Client: The target is a UPF0033 domain-containing protein from Eubacteriales: MARFEIEIWGEMCPIPLIKAKKKLLSMECGDILVLETEHSCTSRGIVVWAKANRYLIEEEEVANGIWHLELTKTHD

The starting nanobody, numbered sequentially along its chain, is: QLQLVESGGGLVQAGGSLRLSCTASGSTDDMGWFRQGPGKEREFVAYISRSGGDTYYADSVKGRFTISRDNAKNTLYLQMNSLKSEDTAVYYCAAQLGPPRGRLVWGKGTRVTVSS

Structure prediction before any mutation:
Amino acid sequence: MARFEIEIWGEMCPIPLIKAKKKLLSMECGDILVLETEHSCTSRGIVVWAKANRYLIEEEEVANGIWHLELTKTHD
Amino acid sequence: QLQLVESGGGLVQAGGSLRLSCTASGSTDDMGWFRQGPGKEREFVAYISRSGGDTYYADSVKGRFTISRDNAKNTLYLQMNSLKSEDTAVYYCAAQLGPPRGRLVWGKGTRVTVSS
């Protein structure tokens, strides 16, 4: 099991989600995708999508307006 | 707030079986089991949706472990069969909290030791 981080800083919908989906294709089941964004709408969109796709997702505001997300790839 | 308490861990011979339970202090969304072996990072084991309609497993446990839940009892289960020494770990229950945020709540863990 591995942790991967992708660069989505400064990007707006739909680019962060597209990048996350693409990275997930290369990841193994059980791997964790780490993302950070300064846009609450991006963070919320990723959380909603992850839940709809049966991924486990942890979201934390680590500083004022800075969101850290960890997405567990539960399946292919 | 929400608390998760695992139970059912212990010492078991390779090839044996064990059933873990995790009781939540309130209702939860999706849930999962994770484990951490000696000197290793925590790894995903199994996932179950809120309804119980979708389940997923790490490749290393597929066909041997079964995740289930009883929402009336706020309890998550992991049936572990055909245990191997590689399954030795502390097993953690995780629960996804409901909307609007993505948060996981973790239990304290229950130890499973598989002797050869």
């Amino acid at each position: 099991m591995a942790r991967f981080e992708i660069e989505i800083w400064g990007e707006m919908c739909p680019i962060p989600l597209i990048k996350a989906k693409k990275k997930l294709l290369s990841m193994e089941c059980g791997d964790i995708l780490v993302l950070e964004t300064e846009h609450s709408c991006t963070s919320r969109g990723i959380v909603v999508w992850a839940k709809a796709n049966r991924y486990l997702i942890e979201e934390e505001e680590v500083a004022n307006g800075i969101w850290h997300l960890e997405l567990t790839k539960t399946h292919d | 707030q929400l608390q998760l308490v695992e139970s059912g861990g212990g010492l078991v011979q390779a090839g044996g079986s064990l059933r873990l339970s995790c009781t939540a202090s309130g209702s939860t969304d999706d849930m999962g089991w994770f484990r951490q072996g000696p000197g290793k990072e925590r790894e995903f084991v199994a996932y179950i949706s809120r309804s119980g309609g979708d389940t997923y497993y790490a490749d290393s446990v597929k066909g041997r472990f079964t995740i289930s839940r009883d929402n009336a009892k706020n309890t998550l289960y992991l049936q572990m069969n055909s245990l191997k020494s590689e399954d030795t770990a502390v097993y953690y229950c995780a629960a996804q909290l409901g909307p609007p945020r993505g948060r996981l709540v973790w239990g304290k863990g229950t130890r499973v030791t598989v002797s050869s």

Consultant: All structures and effects on binding discussed here are computed predictions, not measurements.

Client: Does Q96L/P100Y in the nanobody weaken binding?

Consultant: Yes, predicted binding falls sharply. In the starting design, Q96 rests against target K51 and hydrogen-bonds to the backbone of target I57, while P100 lies against target R44. Leucine's side chain cannot make that hydrogen bond, which may matter, but the candidate has no reliable pose and the two replacements cannot be judged separately.

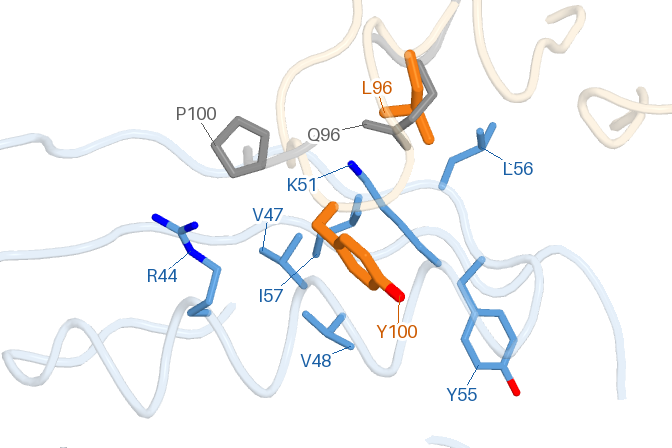
Q96L/P100Y overlaid on the earlier pose near target R44, K51 and I57, with old side chains gray, new ones orange and target residues blue. Here and below, any dashes link polar atoms that lie close in one sampled model; some don't hold up in repeat predictions, and the text doesn't count them.

Client: Is Y47W likely to strengthen binding?

Consultant: No, it probably weakens it greatly. Binder Y47 fits against target R54, L56 and T74, and with tryptophan the nanobody cannot be placed with confidence. The larger double ring may not fit the space that tyrosine fills.

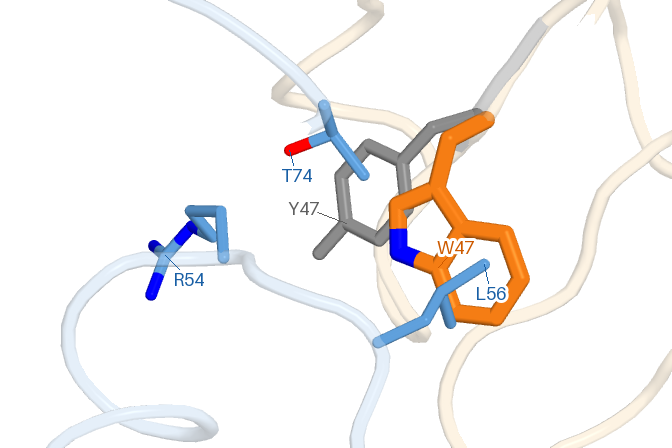
Y47W overlaid on the earlier pose, beside target R54, L56 and T74.

Client: What would you expect D30F to do to binding, if anything?

Consultant: Probably weaken it severely. Binder D30 only grazes target L56, yet phenylalanine leaves no dependable pose. That slight contact does not explain so large a loss.

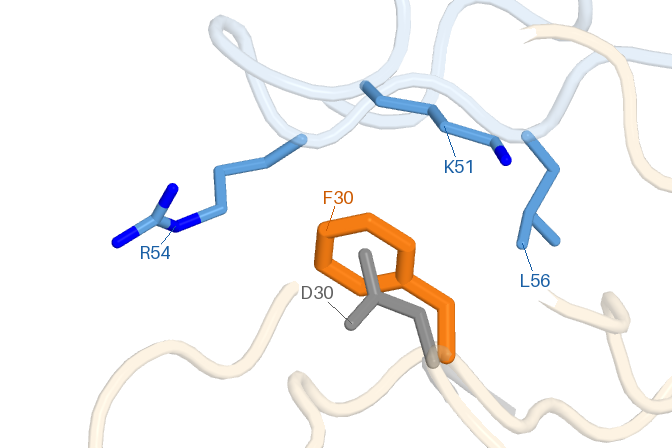
D30F overlaid on the earlier pose, near target K51, R54 and L56.

Client: Predict the direction in which Q96T shifts affinity.

Consultant: Downward; affinity likely drops a long way, and no convincing complex emerges. Threonine is polar but shorter than glutamine, so it plausibly cannot reach the backbone of target I57 or lie against target K51.

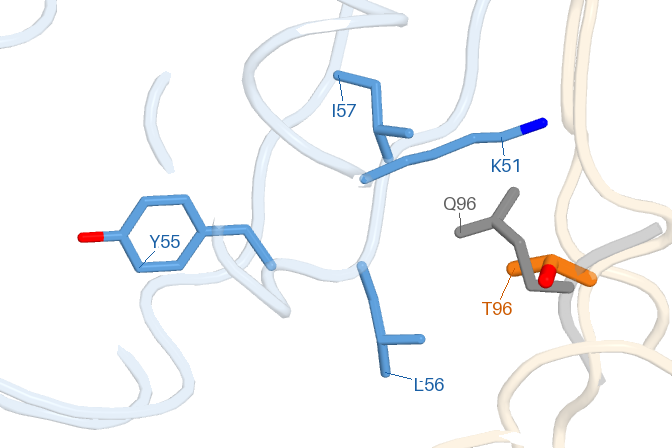
Q96T overlaid on the earlier pose, near target K51 and I57.

Client: Does G102I weaken binding?

Consultant: No, it is predicted to strengthen it, and this candidate becomes the working design. Isoleucine keeps glycine's backbone-to-backbone hydrogen bond with target E59 and adds packing against target V47 and I57. Covering those hydrophobic side chains may account for the gain, though other contacts also shift. Binder D29 and D30 gain salt bridges to target K51, which loses its contacts with binder Q96 and the backbone of binder R101. R101 also no longer sits close to the like charge of target R44.

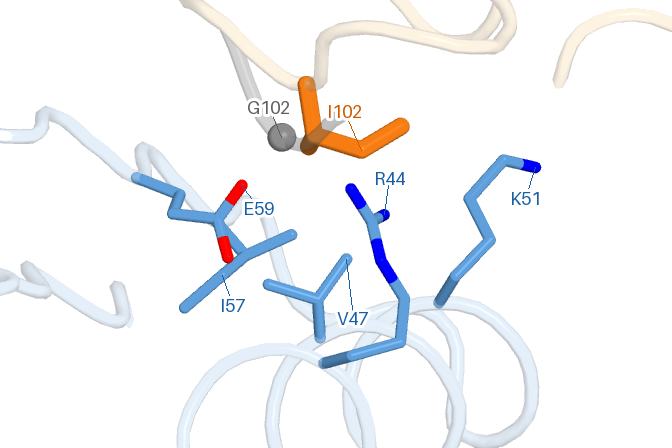
G102I with target V47, I57 and E59.

Client: Is Q96V likely to strengthen binding of this working design?

Consultant: No, it probably weakens it drastically. Binder Q96 now both touches target I57 and hydrogen-bonds to its backbone, whereas valine gives no trustworthy pose. Leucine, threonine and valine all lack glutamine's long, amide-tipped side chain, suggesting that this site needs reach and hydrogen bonding together.

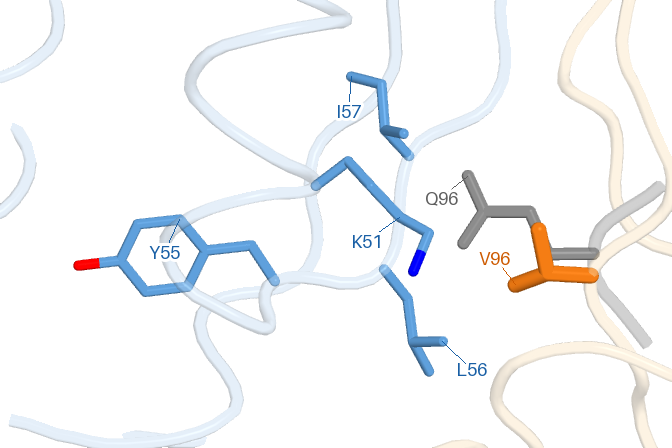
Q96V with target K51, Y55, L56 and I57.

Client: What effect, if any, would you expect from Y47D?

Consultant: Probably much weaker binding, with no reliable placement on the target. Aspartate might seem a partner for target R54, but it removes the ring that also covers target L56 and T74. Taken with the tryptophan result, this suggests a site suited to tyrosine's size and shape.

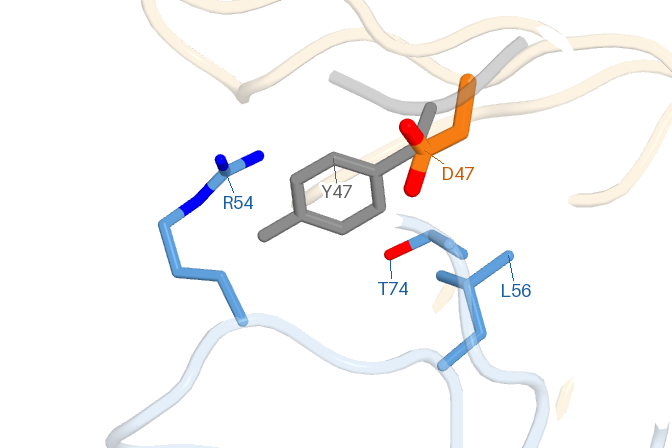
Y47D with target R54, L56 and T74.

Client: Which way does L104W shift affinity?

Consultant: Downward; predicted affinity falls steeply. Binder L104 sits against target L56 and E58, and the tryptophan candidate has no well-defined pose. Both residues are hydrophobic, so bulk or shape is the likelier problem.

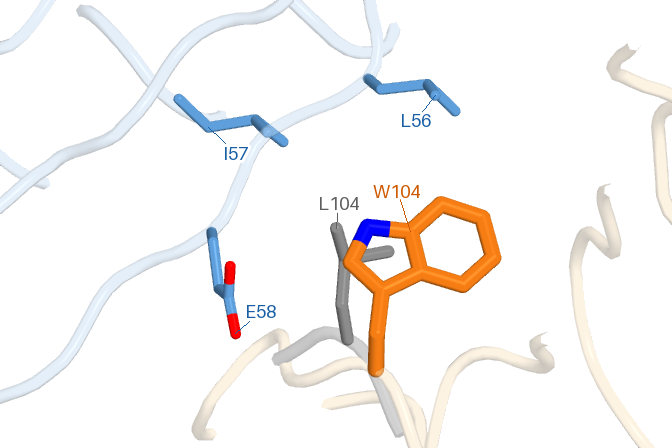
L104W with target L56, I57 and E58.

Client: Does P100F/I102G weaken binding?

Consultant: No, modelled binding strengthens, and both replacements enter the working design. Binder P100 has no persistent target contact going in, while F100 brushes target V47 and K51. Restoring G102 gives up the packing on target V47 and I57 but keeps the backbone bond to target E59. Elsewhere, binder Q96 gains contact with target L56, the backbone of binder G98 bonds to target K51, and binder W106 hydrogen-bonds to target E58. Binder D30 loses its salt bridge.

This candidate differs from the start only by P100F, so phenylalanine accounts for its advantage over the start. With such light contacts, it may act by reshaping the loop.

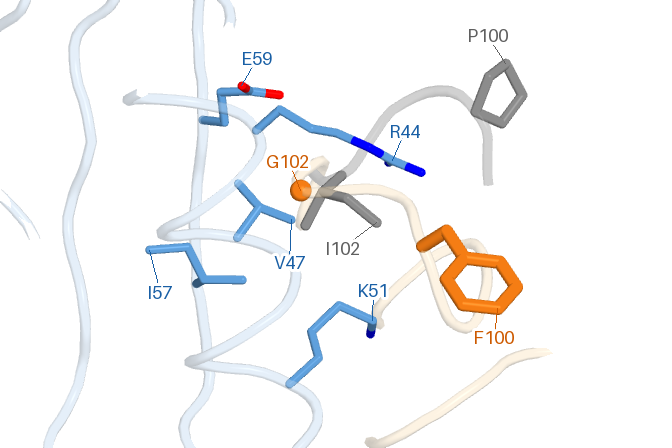
P100F/I102G with target V47, K51, I57 and E59.

Client: Is D30K likely to strengthen binding?

Consultant: No, it probably weakens it substantially. Binder D30 lies at the fringe of target K51, R54 and L56, and lysine leaves no credible pose. A positive charge could be repelled by the two basic residues. Since neutral phenylalanine also fares badly, losing the negative charge may itself be costly.

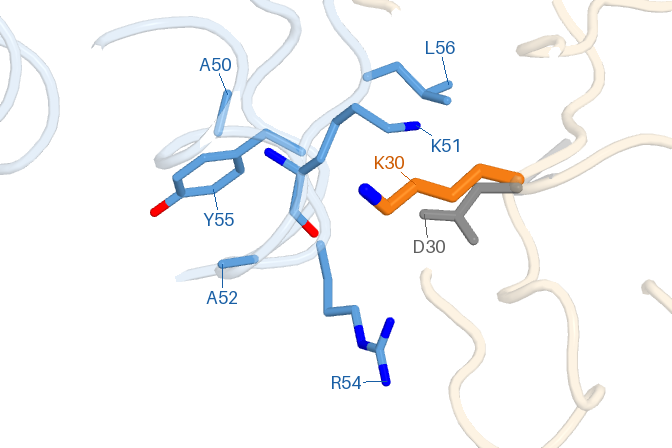
D30K overlaid on the earlier pose, near target K51, R54 and L56.

Client: What would you expect R101Y to do to binding strength?

Consultant: Probably nothing, so the working design keeps R101. Arginine and tyrosine both merely skim target V47 and K51, apparently leaving little to gain or lose.

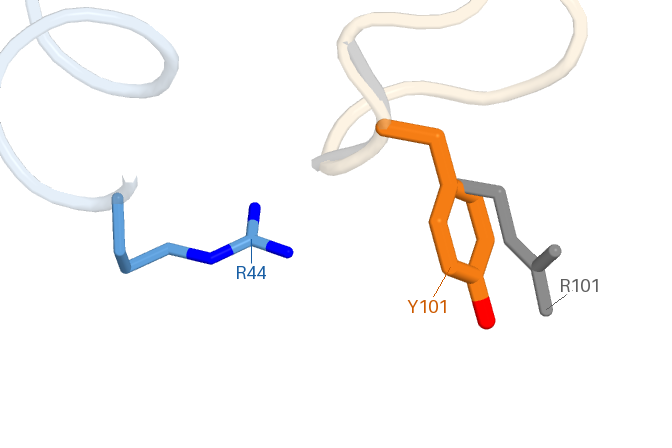
R101Y with target R44.

Client: Predict how G32E shifts affinity.

Consultant: Downward; affinity likely drops heavily. Binder G32 is just within reach of target L56, and with glutamate the docking becomes uncertain. There may be no room for a long, charged side chain beside that hydrophobic residue.

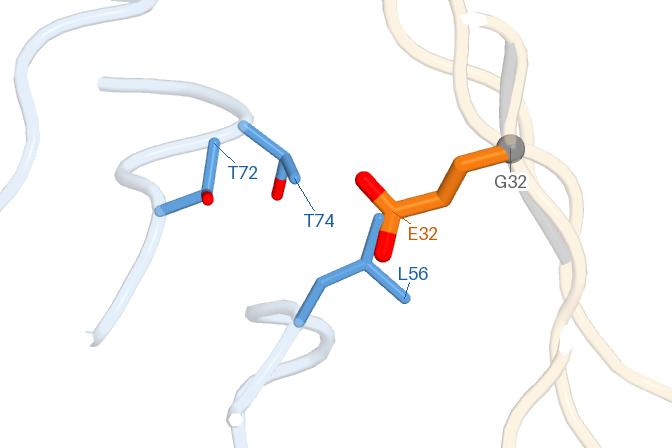
G32E overlaid on the earlier pose, near target L56, T72 and T74.

Client: Does G102Y/L104K weaken binding?

Consultant: Yes, predicted binding is far weaker, and the pose changes. In the working design, G102 pairs its backbone with target E59 and L104 leans on target E58. In the candidate, Y102 instead lies along target E5, I6 and E7, with a backbone hydrogen bond to E5. Binder K104 bonds to the backbone of target I8, rests on target W9 and forms a salt bridge with target E38. These contacts seem a poor substitute for the original site, though neither replacement can be blamed alone.

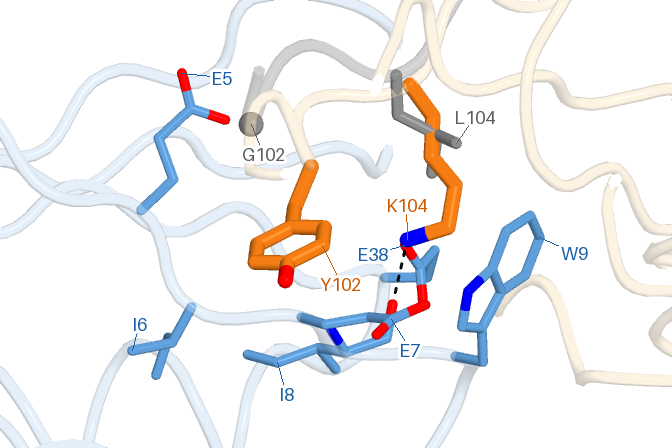
G102Y/L104K with the old binder overlaid on the new pose, near target E5, I6, E7, I8, W9 and E38.

Client: Is D30N/R103S likely to strengthen binding?

Consultant: No, it probably weakens it. Binder N30 still grazes target K51 and L56 but loses aspartate's faint contact with target R54. Binder R103 has no lasting contact, and S103 only brushes target E59. Binder Q96 and the R101 backbone gain contacts with target K51, without making up the difference. Losing the charge at position 30 would fit the other results there, but R103S may contribute.

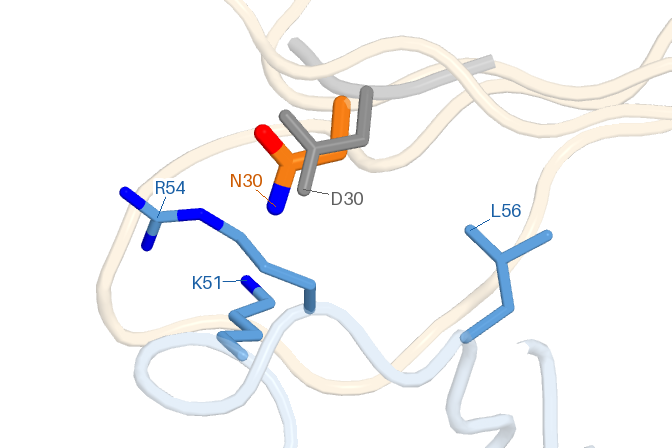
D30N with target K51, R54 and L56.

Client: What, if anything, should Y56Q do to binding?

Consultant: Probably weaken it a great deal. Binder Y56 spans target R54, T74 and H75, whereas glutamine holds only the last two. The salt bridge from binder D29 to target K51 also disappears, although binder L104 gains contact with target L56. The broad aromatic ring may offer a packing surface that flexible glutamine cannot match.

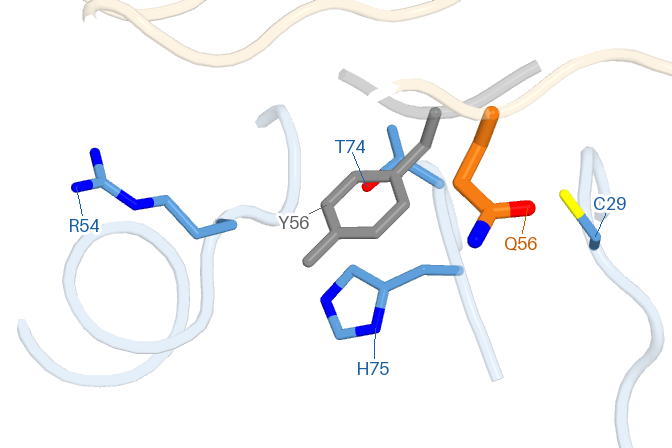
Y56Q with target C29, R54, T74 and H75.

Client: In which direction does R101M/G102M move affinity?

Consultant: Downward; affinity likely drops. Binder M101 loses arginine's glancing contacts with target V47 and K51. Binder M102 keeps the backbone bond to target E59 and adds packing against target V47. These contacts do not readily explain the decline, but they show that added hydrophobic contact need not improve a candidate.

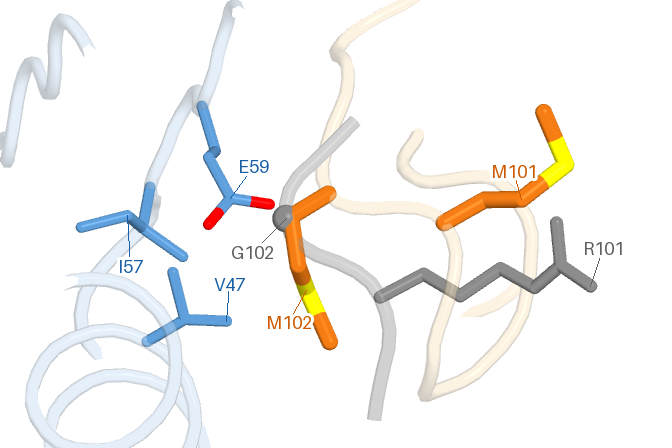
R101M/G102M with target V47, I57 and E59.

Client: Does P99D weaken binding?

Consultant: No, it is expected to strengthen it, and D99 joins the working design. Proline hardly reaches target K51, while aspartate makes both a salt bridge and a backbone hydrogen bond with it. Other contacts regroup around that lysine: binder Q96 packs against it instead of target L56, and the backbones of binder L97 and R101 bond to it, while binder D29 and G98 lose their bonds to it. The gain plausibly comes from complementary charge, perhaps helped by removing proline's constraint on the loop.

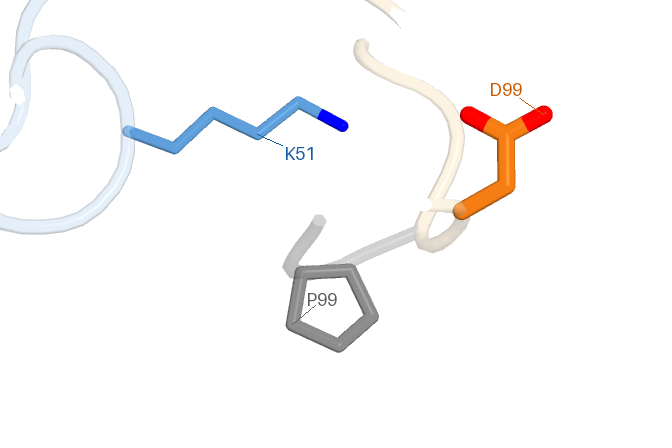
P99D with the old binder overlaid on the new pose, beside target K51.

Client: Is R101S likely to strengthen binding?

Consultant: No, it is probably neutral, and R101 stays. Serine keeps the backbone hydrogen bond to target K51 but loses arginine's salt bridge with target E59. The bridge from binder D99 to target K51 also goes. As with tyrosine, the side chain at 101 seems to matter little, and the benefit of D99 may not rest on its salt bridge alone.

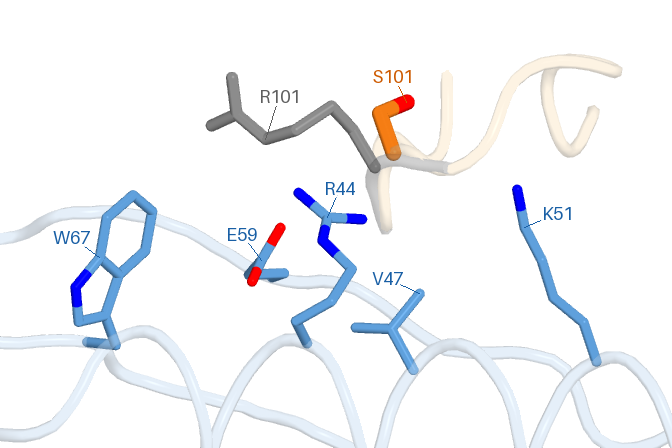
R101S with target R44, V47, K51, E59 and W67.

Client: Which design comes out best overall?

Consultant: The one carrying P99D/P100F, which has a confidently modelled interface and far better predicted binding than the start: QLQLVESGGGLVQAGGSLRLSCTASGSTDDMGWFRQGPGKEREFVAYISRSGGDTYYADSVKGRFTISRDNAKNTLYLQMNSLKSEDTAVYYCAAQLGDFRGRLVWGKGTRVTVSS

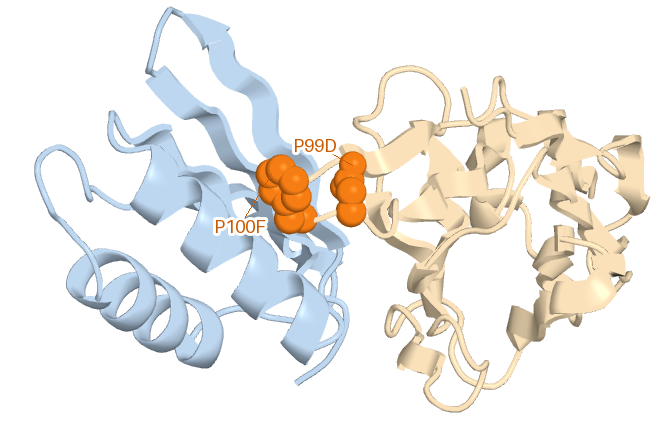
The whole final complex, with the target pale blue, the binder pale orange and the P99D/P100F side chains as orange spheres.

Client: What does this target want from a binder?

Consultant: The predictions favor aromatic cover over the target surface around L56, T72, T74 and H75. Binder Y47 and Y56 supply it, together with F34 and F44, which no candidate varies. They also favor a binder loop that surrounds target K51 with backbone hydrogen bonds, with aspartate at 99 and phenylalanine at 100. That loop holds the target's strand through glutamine at 96, bonded to target I57, the backbone at 102, paired with target E59, and leucine at 104, against target E58. Aspartate is preferred at binder position 30, where it finally forms a salt bridge with target R54, as does binder D54.

In the binder, position 101 tolerates tyrosine or serine, and isoleucine at 102 helps in the starting loop. The predictions disfavor removing the amide at 96, exchanging the tyrosines at 47 or 56, giving up the acid at 30, and putting glutamate at 32 or tryptophan at 104.